How does a binder hold a surface that is greasy and charged at once? The target here, a DUF6292 family protein from Streptomyces, offers tryptophans and tyrosines set among acidic residues, with a few arginines nearby. Nonpolar side chains can cover the rings, but each sits close to a charge that needs an answer. The binder is an antibody Fv, with heavy chain H: and light chain L:. Everything below, structures and binding outcomes alike, is computed; nothing has been measured in a laboratory.

Target sequence: MTELPHDAYMSLVRDELESVGVAPRQWWTEAGDVLEAVLEFARDSVSGDAWPQGVYLGWDQDRGWALYEPGGGGLADESPLGRTVGGYAHPREVALICAHQLRHGTEPEPGPVGALPPWDGGDAVFEAVTSWAAQL

Starting binder sequence: VH: QVQLQESGPGLVKPSETLSLTCSISGVNIFFHKLSWIRQSPGKGLEWIGYISSFGRINYNPSLKSRLTISVDTSKNQFSLKITSVTAADTAVYYCASRLMSSSEYSEYWGQGTPVTVSS VL: EIVLTQSPATLSVSPGGRASLSCRASQSVKDFLSWYQQKPGQAPRLVIYGASNRATDISPRFSGSRSGTDFNLTISRMQSGDFAVYFCQQSLRTPYTFGQGTKLEIK

Predicted starting complex, target first:
């Protein structure tokens, strides 16, 4: 099966989510007009007060990271992941901010992320994604 | 057990709007890529468009200006509208659902609903 | 738009025989190629995805393969339920496109 250019990055984020206690129940990557990924959490990992309809961590190559709450009669409602999380942010930064927001919602804002282990793969993922997207 | 069923009028007059609904049972459609496909003797199988679980919509460019795809997650339904129809829109219309999961690759189709565009 | 050309248009095979169907893409679709089976009056049914992976509940008698932009579906030990029309589909780039079909009929 063909590996997508964001698969390795999504696997790192999934592993970091597990390490901070919010392992996804399922996750997947997809190609289409844009590259996408979804990470689904067990309901007991998510605050029902903050997210009454549940919530999912999503990524696509255009929008980057966001949280999505399924709507009652329409499309999912999008909430930003933190204020400064880039689309190729350090996987542990993504996981820590996500874990905070699963528990508390978008307010209060998470505090600053502390020191992170070395990881400099963001540029490589960006190059792989943009090179794949340039193919016709 | 997953089942998809198309519904809507089988006959539509030219210049009017074709409206179809796909009802899905057995799963929550939020995690599915939801597609409309049609089949006619002249054009064979033609992909119309899809909506992703997060609401990203992609339309076939040849039809895009006349298409609307929408979802109602509370009813586990998604819909297709094609405006200003002509005889070229006569086809059997299918809805399909692909489960988006790292542990399974499953795809389900409705039985299809014939639509004729005729005066 | 990526064009998928299937050959032959019709293939006659005796029951118990072996069928090989071809799909050629006009440009690279990598492994994003699916095969569908359609019987009269029915919707298409997914048989192969990702060029070579069998869909759920598909007999190991079905196999798919890729060489560059050329894809094959092979059905061994043909049974009565295997005689149908087969379509390939690419899902690398929108608009997603289908081949025109190969009718697999009893010889």
């Amino acid at each position: 099966m063909t590996e997508l250019p964001h698969d390795a990055y999504m696997s790192l984020v999934r592993d970091e989510l597990e390490s901070v206690g919010v392992a996804p129940r399922q996750w997947w990557t997809e190609a289409g007009d844009v590259l996408e990924a979804v990470l689904e959490f067990a309901r007991d990992s998510v605050s029902g007060d903050a997210w009454p309809q549940g919530v999912y961590l999503g990524w696509d190559q255009d929008r980057g990271w966001a949280l999505y709450e399924p709507g009652g009669g329409g499309l999912a409602d999008e909430s930003p992941l933190g204020r400064t999380v880039g689309g190729y942010a350090h996987p542990r930064e993504v996981a820590l901010i996500c874990a905070h927001q699963l528990r508390h919602g978008t307010e209060p804002e998470p505090g600053p992320v502390g020191a992170l282990p070395p990881w400099d793969g963001g540029d490589a993922v960006f190059e792989a994604v943009t090179s794949w997207a340039a193919q016709l | 057990q997953v089942q998809l069923q198309e519904s809507g009028p089988g006959l539509v007059k030219p210049s009017e709007t074709l409206s179809l609904t796909c009802s899905i049972s057995g799963v929550n459609i939020f995690f599915h890529k939801l597609s409309w496909i049609r089949q006619s003797p002249g054009k064979g199988l033609e992909w119309i468009g899809y909506i992703s679980s997060f609401g990203r919509i992609n339309y076939n460019p040849s039809l895009k200006s006349r298409l609307t795809i929408s979802v109602d997650t509370s009813k586990n339904q998604f819909s297709l509208k094609i405006t200003s129809v002509t005889a070229a829109d006569t086809a059997v219309y299918y809805c399909a659902s692909r489960l988006m999961s790292s542990s399974e690759y499953s795809e389900y189709w409705g039985q299809g609903t014939p639509v004729t565009v005729s005066s | 738009e990526i064009v998928l050309t299937q050959s032959p248009a019709t293939l006659s095979v005796s029951p118990g025989g072996r069928a090989s169907l071809s799909c050629r893409a006009s440009q690279s679709v990598k492994d994003f190629l699916s095969w569908y089976q359609q019987k009269p009056g029915q919707a298409p049914r997914l048989v192969i995805y990702g060029a070579s992976n069998r869909a759920t509940d598909i007999s190991p008698r079905f196999s798919g393969s890729r060489s560059g932009t050329d894809f094959n579906l092979t059905i061994s030990r043909m049974q009565s339920g295997d005689f149908a029309v087969y379509f390939c589909q690419q899902s690398l780039r929108t608009p997603y496109t289908f081949g025109q079909g190969t009718k697999l009929e009893i010889k």

Residues are numbered sequentially along each chain. In the starting model, H:Phe54 packs among the target's Val38, Tyr56, Gly58 and Tyr68, while H:Lys33 and H:Arg98 form salt bridges with its Glu30. The light chain covers the target's Trp132 and its first few residues. Each trial below changes the running best, which at first is this starting design.

### Trial 1: H:I51M/L:L92E

The changes fall in CDR-H2 and CDR-L3. Binding-wise, the H:I51M/L:L92E variant is predicted to be badly impaired, so the running best stays. H:Ile51 has only a light touch on the target's Leu75, whereas L:Leu92 packs against Trp132. After the changes, neither new side chain is placed with confidence. A charged glutamate is probably a poor partner for the tryptophan ring, though the pair leaves H:I51M's share unknown.

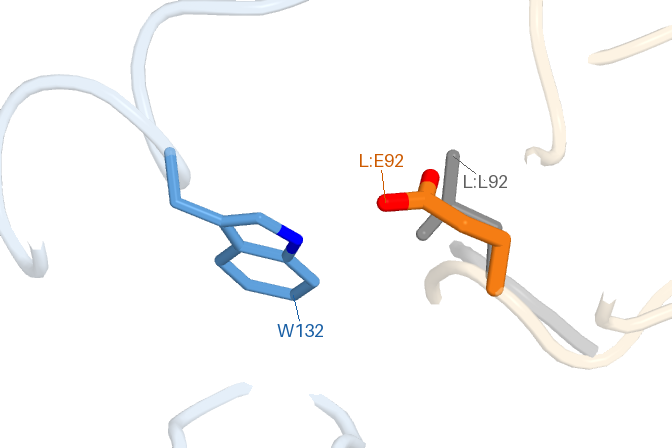
Close-up of L:L92E near the target's Trp132, with the old side chain gray, the new one orange and the target's residues blue. Throughout, dashed lines are the polar contacts of just the one model drawn; only those that persist from model to model count as bonds in the text.

### Trial 2: H:S101G/L:Y96F

One change is in CDR-H3, the other in CDR-L3. The H:S101G/L:Y96F change is predicted to be neutral for binding, and the running best is kept. H:Ser101 lightly touches the target's Gln26, Trp27 and Trp28, and glycine does the same. L:Tyr96 grazes Ala31 and Gly32; phenylalanine has no steady contact. L:Tyr49 also loses its packing on Met1. Both positions contribute little contact to begin with, which may be why little changes.

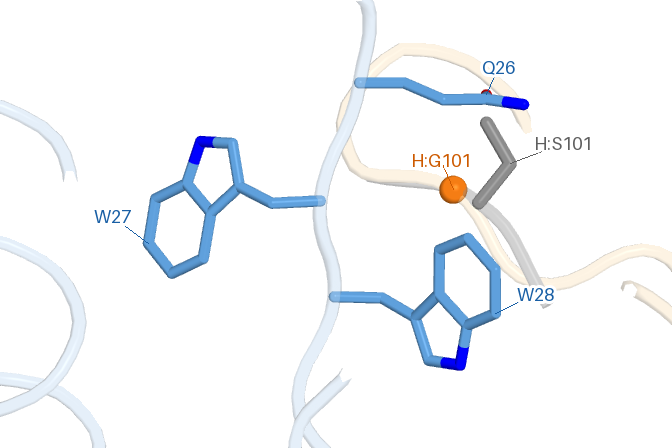
Close-up of H:S101G beside the target's Gln26, Trp27 and Trp28.

### Trial 3: H:N58R/L:F32Y

These changes sit in CDR-H2 and CDR-L1. H:N58R/L:F32Y binding outlook: likely neutral, by prediction, so neither is carried forward. H:Asn58 packs on the target's Asp33; arginine keeps that contact and adds a salt bridge. L:Tyr32 keeps the packing of L:Phe32 on Leu4 and Ala31 and adds Met1. Elsewhere, H:Met100 lets go of Trp28 and L:Asp31 no longer packs on Thr2. Those losses may offset the gains.

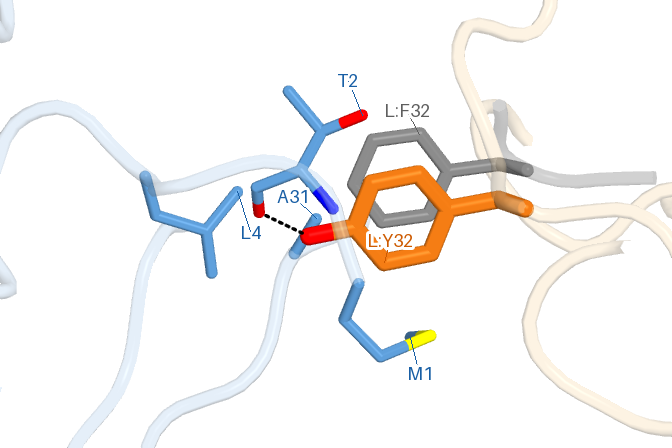
Close-up of L:F32Y with the target's Met1, Thr2, Leu4 and Ala31.

### Trial 4: L:Y49N/L:R93T

Both changes are in the light chain, at a framework position and in CDR-L3. For the binder in complex with the target, L:Y49N/L:R93T is predicted to be an affinity-reducing change, and the running best stands. L:Tyr49 packs on the target's Met1, and the side chain of L:Arg93 hydrogen-bonds to the backbone of Gln135. Neither replacement is placed with confidence. Threonine is shorter than arginine and may not replace its hydrogen bond, but the loss cannot be assigned to one change.

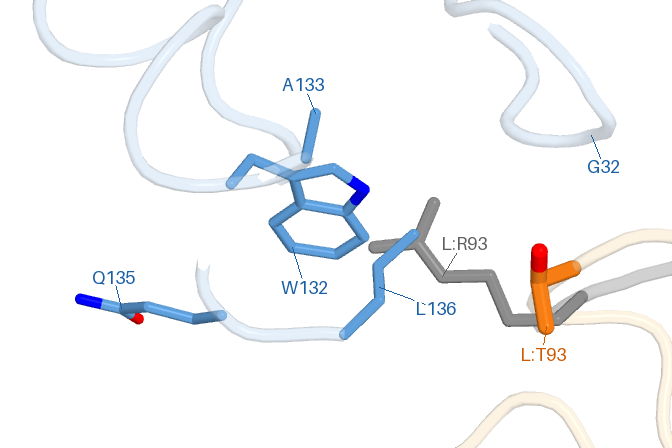
Close-up of L:R93T with the target's Gly32, Trp132, Ala133, Gln135 and Leu136.

### Trial 5: H:I51W/L:R93S

CDR-H2 and CDR-L3 change together. Comment attached to H:I51W/L:R93S: it seems to hurt binding in the prediction, and the running best is unchanged. H:Ile51 again starts with a slight contact to the target's Leu75, and L:Arg93 with its hydrogen bond to the backbone of Gln135. Tryptophan and serine both lack a confident placement. Serine, like threonine before it, is small and uncharged, so losing arginine's reach may matter; the bulky tryptophan could equally be at fault.

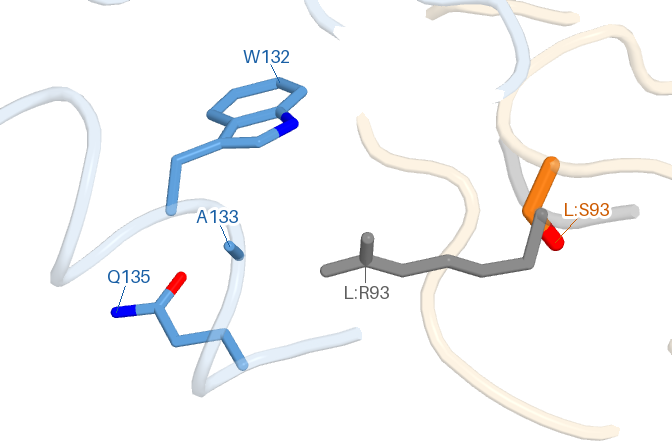
Close-up of L:R93S with the target's Trp132, Ala133 and Gln135.

### Trial 6: H:F54L/H:N58K

Both changes are in CDR-H2. Applied to this binder, H:F54L/H:N58K yields a much tighter binder of the target, by prediction, and both become part of the running best. H:Leu54 keeps the packing on the target's Val38, Gly58 and Tyr68, gives up Tyr56, and adds Glu36 and Trp59. H:Lys58 only brushes Asp33, where asparagine packed. H:Thr73 gains packing on Leu75, while L:Tyr49 loses Met1. The smaller, flexible leucine may settle better in this pocket, but H:N58K shares the result.

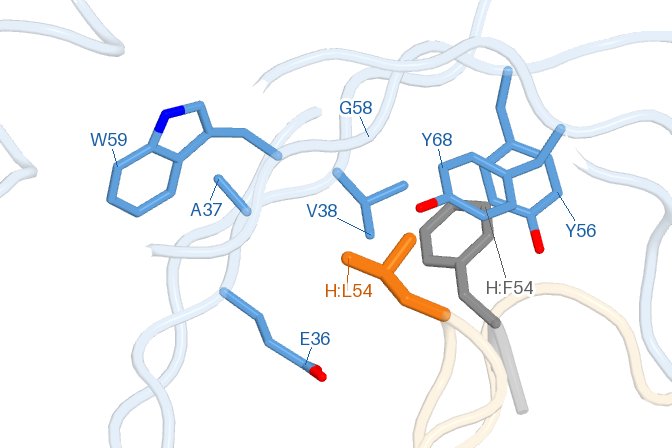
Close-up of H:F54L with the target's Glu36, Ala37, Val38, Tyr56, Gly58, Trp59 and Tyr68.

### Trial 7: H:L54F/H:S102V

The first change restores the original CDR-H2 residue; the second is in CDR-H3. Binding-wise, the H:L54F/H:S102V variant is predicted to be severely impaired, and the running best keeps H:Leu54. Yet H:Phe54 retains all of leucine's contacts and regains the target's Tyr56. H:Val102 packs on Trp27, which serine only touched, and H:Arg56 gains a salt bridge with Glu36. Against that, H:Val71 and H:Thr73 lose Leu75. These contacts do not explain so large a drop, nor do they separate the two changes.

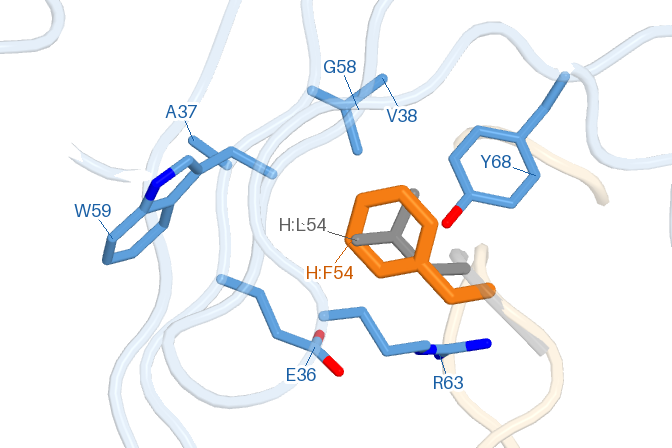
Close-up of H:L54F with the target's Glu36, Ala37, Val38, Gly58, Trp59, Arg63 and Tyr68.

### Trial 8: H:F31N/H:M100Y

CDR-H1 and CDR-H3 change here. The H:F31N/H:M100Y change is predicted to be neutral for binding, and it is not kept. H:Phe31 packs on the target's Glu40 and Tyr56; asparagine instead hydrogen-bonds to Glu40 and packs on Trp28. H:Tyr100 only skims Trp28, where methionine packed. H:Arg56 gains a salt bridge with Glu36, and the backbone of H:Leu54 a hydrogen bond to Arg63, but H:Arg98 loses its salt bridge with Glu30. Polar gains and losses may roughly cancel.

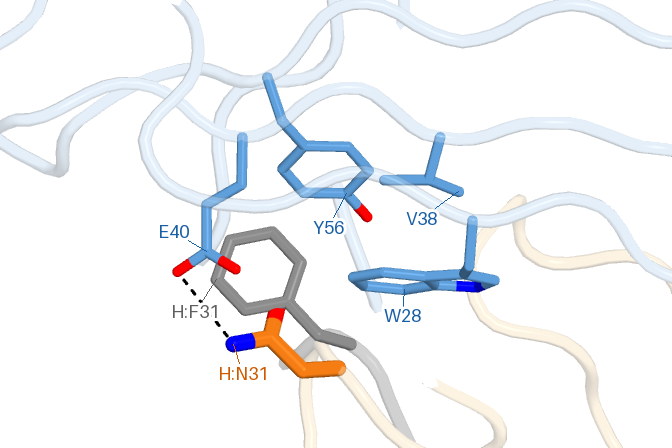
Close-up of H:F31N with the target's Trp28, Val38, Glu40 and Tyr56.

### Trial 9: H:G55K/L:N53D

The changes lie in CDR-H2 and CDR-L2. H:G55K/L:N53D binding outlook: likely neutral, by prediction, and the running best stays. H:Lys55 packs on the target's Leu75, which glycine barely reached. L:Asp53 touches Met1 as faintly as asparagine did. H:Phe30 gains Tyr56 and Ala76, H:Leu54 gains Tyr56, and H:Thr73 loses Leu75. The added lysine meets a nonpolar residue rather than an acidic one, so its charge may earn little.

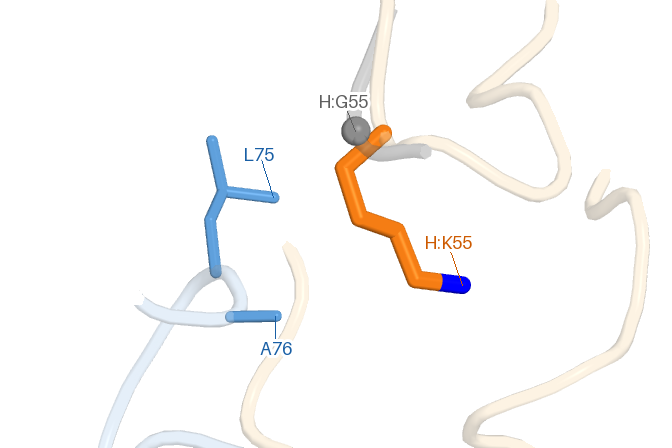
Close-up of H:G55K with the target's Leu75 and Ala76.

### Trial 10: H:L54R/L:T94R

An arginine enters CDR-H2 and another enters CDR-L3. For the binder in complex with the target, H:L54R/L:T94R is predicted to be a strongly affinity-reducing change, so both are dropped. H:Leu54 packs on the target's Glu36, Val38, Gly58, Trp59 and Tyr68. L:Thr94 packs on Asp33 and hydrogen-bonds to it through both side chain and backbone. Neither arginine has a confident placement. A charge at H:54 may suit its largely nonpolar surroundings poorly, but L:T94R could also be responsible.

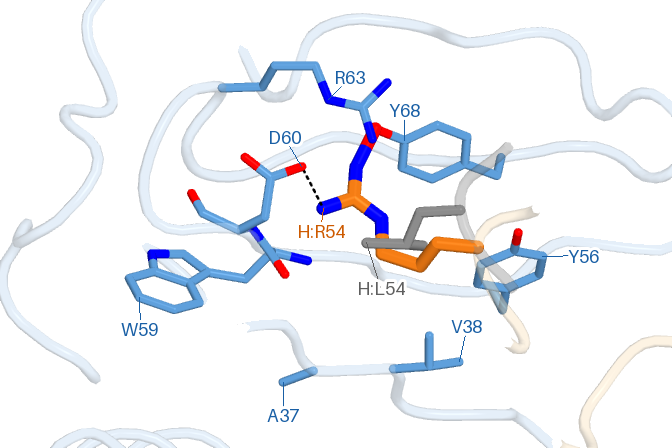
Close-up of H:L54R with the target's Ala37, Val38, Tyr56, Trp59, Asp60, Arg63 and Tyr68.

### Trial 11: H:F31L/H:I51G

These changes are in CDR-H1 and CDR-H2. Comment attached to H:F31L/H:I51G: it seems to hurt binding in the prediction, and the running best remains. H:Leu31 keeps phenylalanine's packing on the target's Glu40 and Tyr56 and adds Trp28. H:Ile51, which now packs on Leu75, becomes a glycine with no steady contact, and H:Met100 loses Trp28. Removing the nonpolar side chain at H:51 is a plausible cause, though not an isolated one.

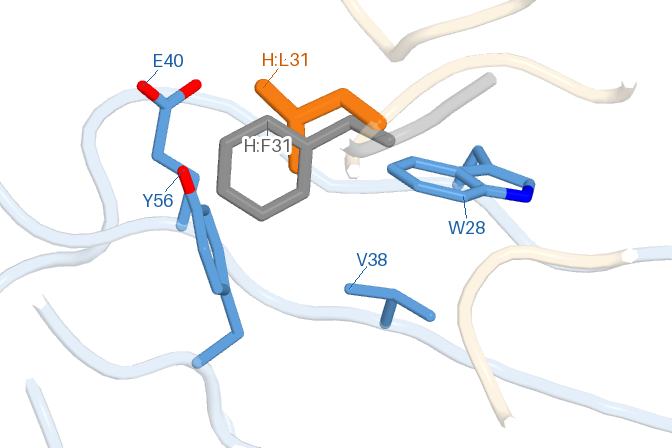
Close-up of H:F31L with the target's Trp28, Val38, Glu40 and Tyr56.

### Trial 12: H:F31K/H:S52N

CDR-H1 and CDR-H2 change again. Applied to this binder, H:F31K/H:S52N yields a tighter binder of the target, by prediction, and both are carried forward. H:Lys31 gives up phenylalanine's packing on the target's Tyr56 but forms a salt bridge with Glu40, despite lying near the like-charged Arg25. H:Asn52 keeps serine's hydrogen bond to Glu36. H:Ser53 gains packing on Tyr56, H:Arg56 a salt bridge with Glu36, and the backbone of H:Leu54 a hydrogen bond to Arg63. Opposite charges at H:31 and Glu40 probably help, though H:S52N came along.

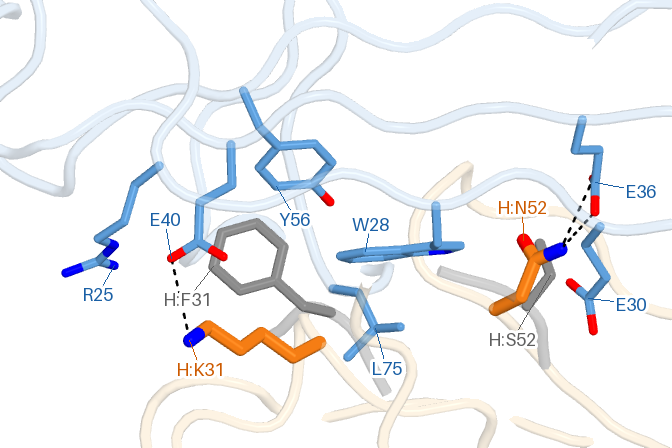
Close-up of H:F31K and H:S52N with the target's Arg25, Trp28, Glu30, Glu36, Glu40, Tyr56 and Leu75.

### Trial 13: H:F30V/H:S53L

The pair spans CDR-H1 and CDR-H2. Binding-wise, the H:F30V/H:S53L variant is predicted to be improved, and it becomes the running best. H:Val30 keeps the packing on the target's Pro70 but loses Tyr56. H:Leu53 packs on Val38 and Tyr56, giving up the backbone hydrogen bond that H:Ser53 made to Tyr56. H:Lys31 gains Trp28 and Tyr56; H:Leu99 gains Trp28 as H:Met100 leaves it. H:Thr73 loses Gly71. Leucine's larger nonpolar surface may help at H:53, but the pair shares the credit.

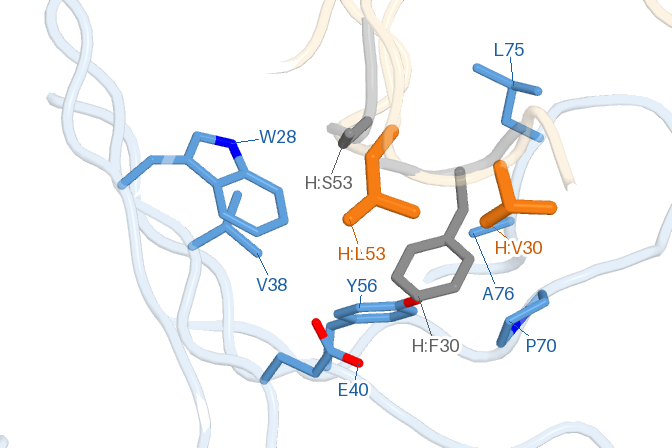
Close-up of H:S53L and H:F30V with the target's Trp28, Val38, Glu40, Tyr56, Pro70, Leu75 and Ala76.

### Trial 14: H:I29G/H:K31L

Both changes are in CDR-H1. The H:I29G/H:K31L change is predicted to hurt binding greatly, and the running best is kept. The whole binder shifts on the target. H:Ile29 loses its packing on Leu75, and H:Leu31 packs on Gly74 instead of holding Glu40 by a salt bridge. H:Leu34 loses Leu75, H:Leu54 loses Val38, and H:Arg56 loses Glu36. H:His32 gains a hydrogen bond to Glu30, and H:Leu53 gains Trp28 and a backbone hydrogen bond to Tyr56. Losing both a nonpolar anchor and a charge pair may explain the drop.

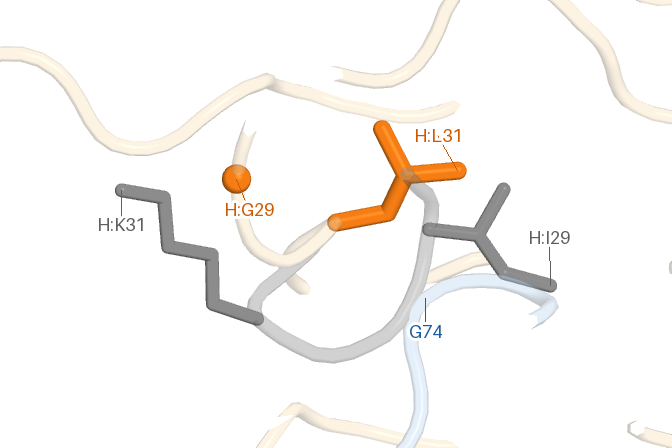
Close-up of H:K31L and H:I29G near the target's Gly74, with the old binder laid onto the new pose.

### Trial 15: H:L53G/L:F32Q

The last loop positions to change are in CDR-H2 and CDR-L1. H:L53G/L:F32Q binding outlook: likely negative, by prediction, so the running best stands. H:Gly53 loses leucine's packing on the target's Val38 and Tyr56, keeping only a backbone hydrogen bond to Tyr56. L:Gln32 still packs on Ala31 and hydrogen-bonds to its backbone, but loses Leu4. H:Lys31 trades its Glu40 salt bridge for packing, and H:Leu54 loses Val38. H:Val30 gains Tyr56, and H:Tyr50 a hydrogen bond to Asp33. Lost nonpolar cover is a likely factor, from either change or both.

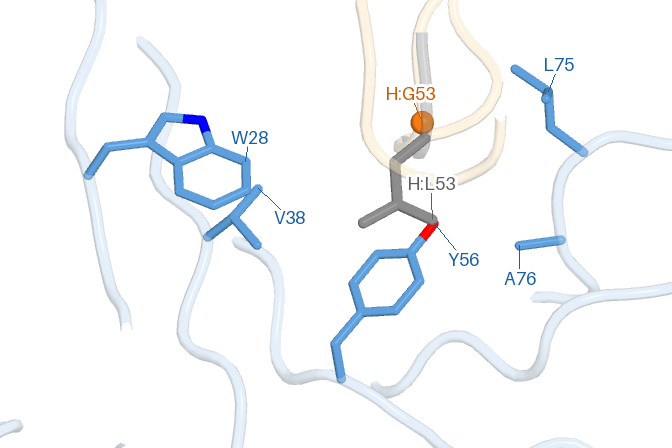
Close-up of H:L53G with the target's Trp28, Val38, Tyr56, Leu75 and Ala76.

### The overall best

The best design is the one reached in trial 13. It carries H:F30V, H:F31K, H:S52N, H:S53L, H:F54L and H:N58K, and is predicted to bind far better than the start.

Final binder sequence: VH: QVQLQESGPGLVKPSETLSLTCSISGVNIVKHKLSWIRQSPGKGLEWIGYINLLGRIKYNPSLKSRLTISVDTSKNQFSLKITSVTAADTAVYYCASRLMSSSEYSEYWGQGTPVTVSS VL: EIVLTQSPATLSVSPGGRASLSCRASQSVKDFLSWYQQKPGQAPRLVIYGASNRATDISPRFSGSRSGTDFNLTISRMQSGDFAVYFCQQSLRTPYTFGQGTKLEIK

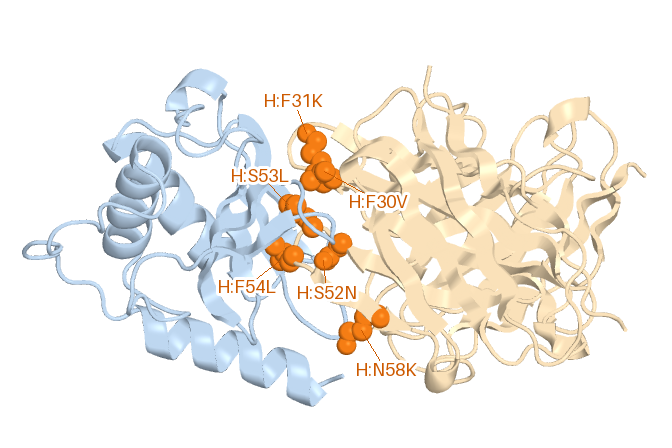
The whole final complex, target pale blue and binder pale orange, with the side chains that differ from the start as orange spheres.

### What this target wants from a binder

The predictions favor a heavy chain that pairs nonpolar side chains with well-placed positive charge. At H:54, leucine is the best-supported choice: it arrives with a large gain, and variants with phenylalanine or arginine do much worse, though always alongside another change. At H:53, leucine is favored over serine or glycine, to cover the target's Val38 and Tyr56. H:Ile29 and H:Ile51 look worth keeping near Leu75, since every variant that replaces either one is predicted to lose.

At H:31, lysine answers the target's Glu40. Asparagine is tolerated in a neutral pair, while leucine appears only in losing ones. H:Arg56 can serve Glu36 and Asp60, and H:Lys33 and H:Arg98 face Glu30. At H:58, a positive charge can pair with Asp33, but its own value is unproven: arginine came in a neutral pair, lysine in a winning one.

On the light chain, the predictions favor keeping L:Leu92 against Trp132, L:Arg93 for its bond to the target's backbone near the chain end, and L:Thr94 at Asp33. L:Phe32 seems to accept tyrosine, but glutamine is doubtful. Above all, avoid placing charge where a nonpolar side chain is already buried against the target, or trimming such a side chain to glycine.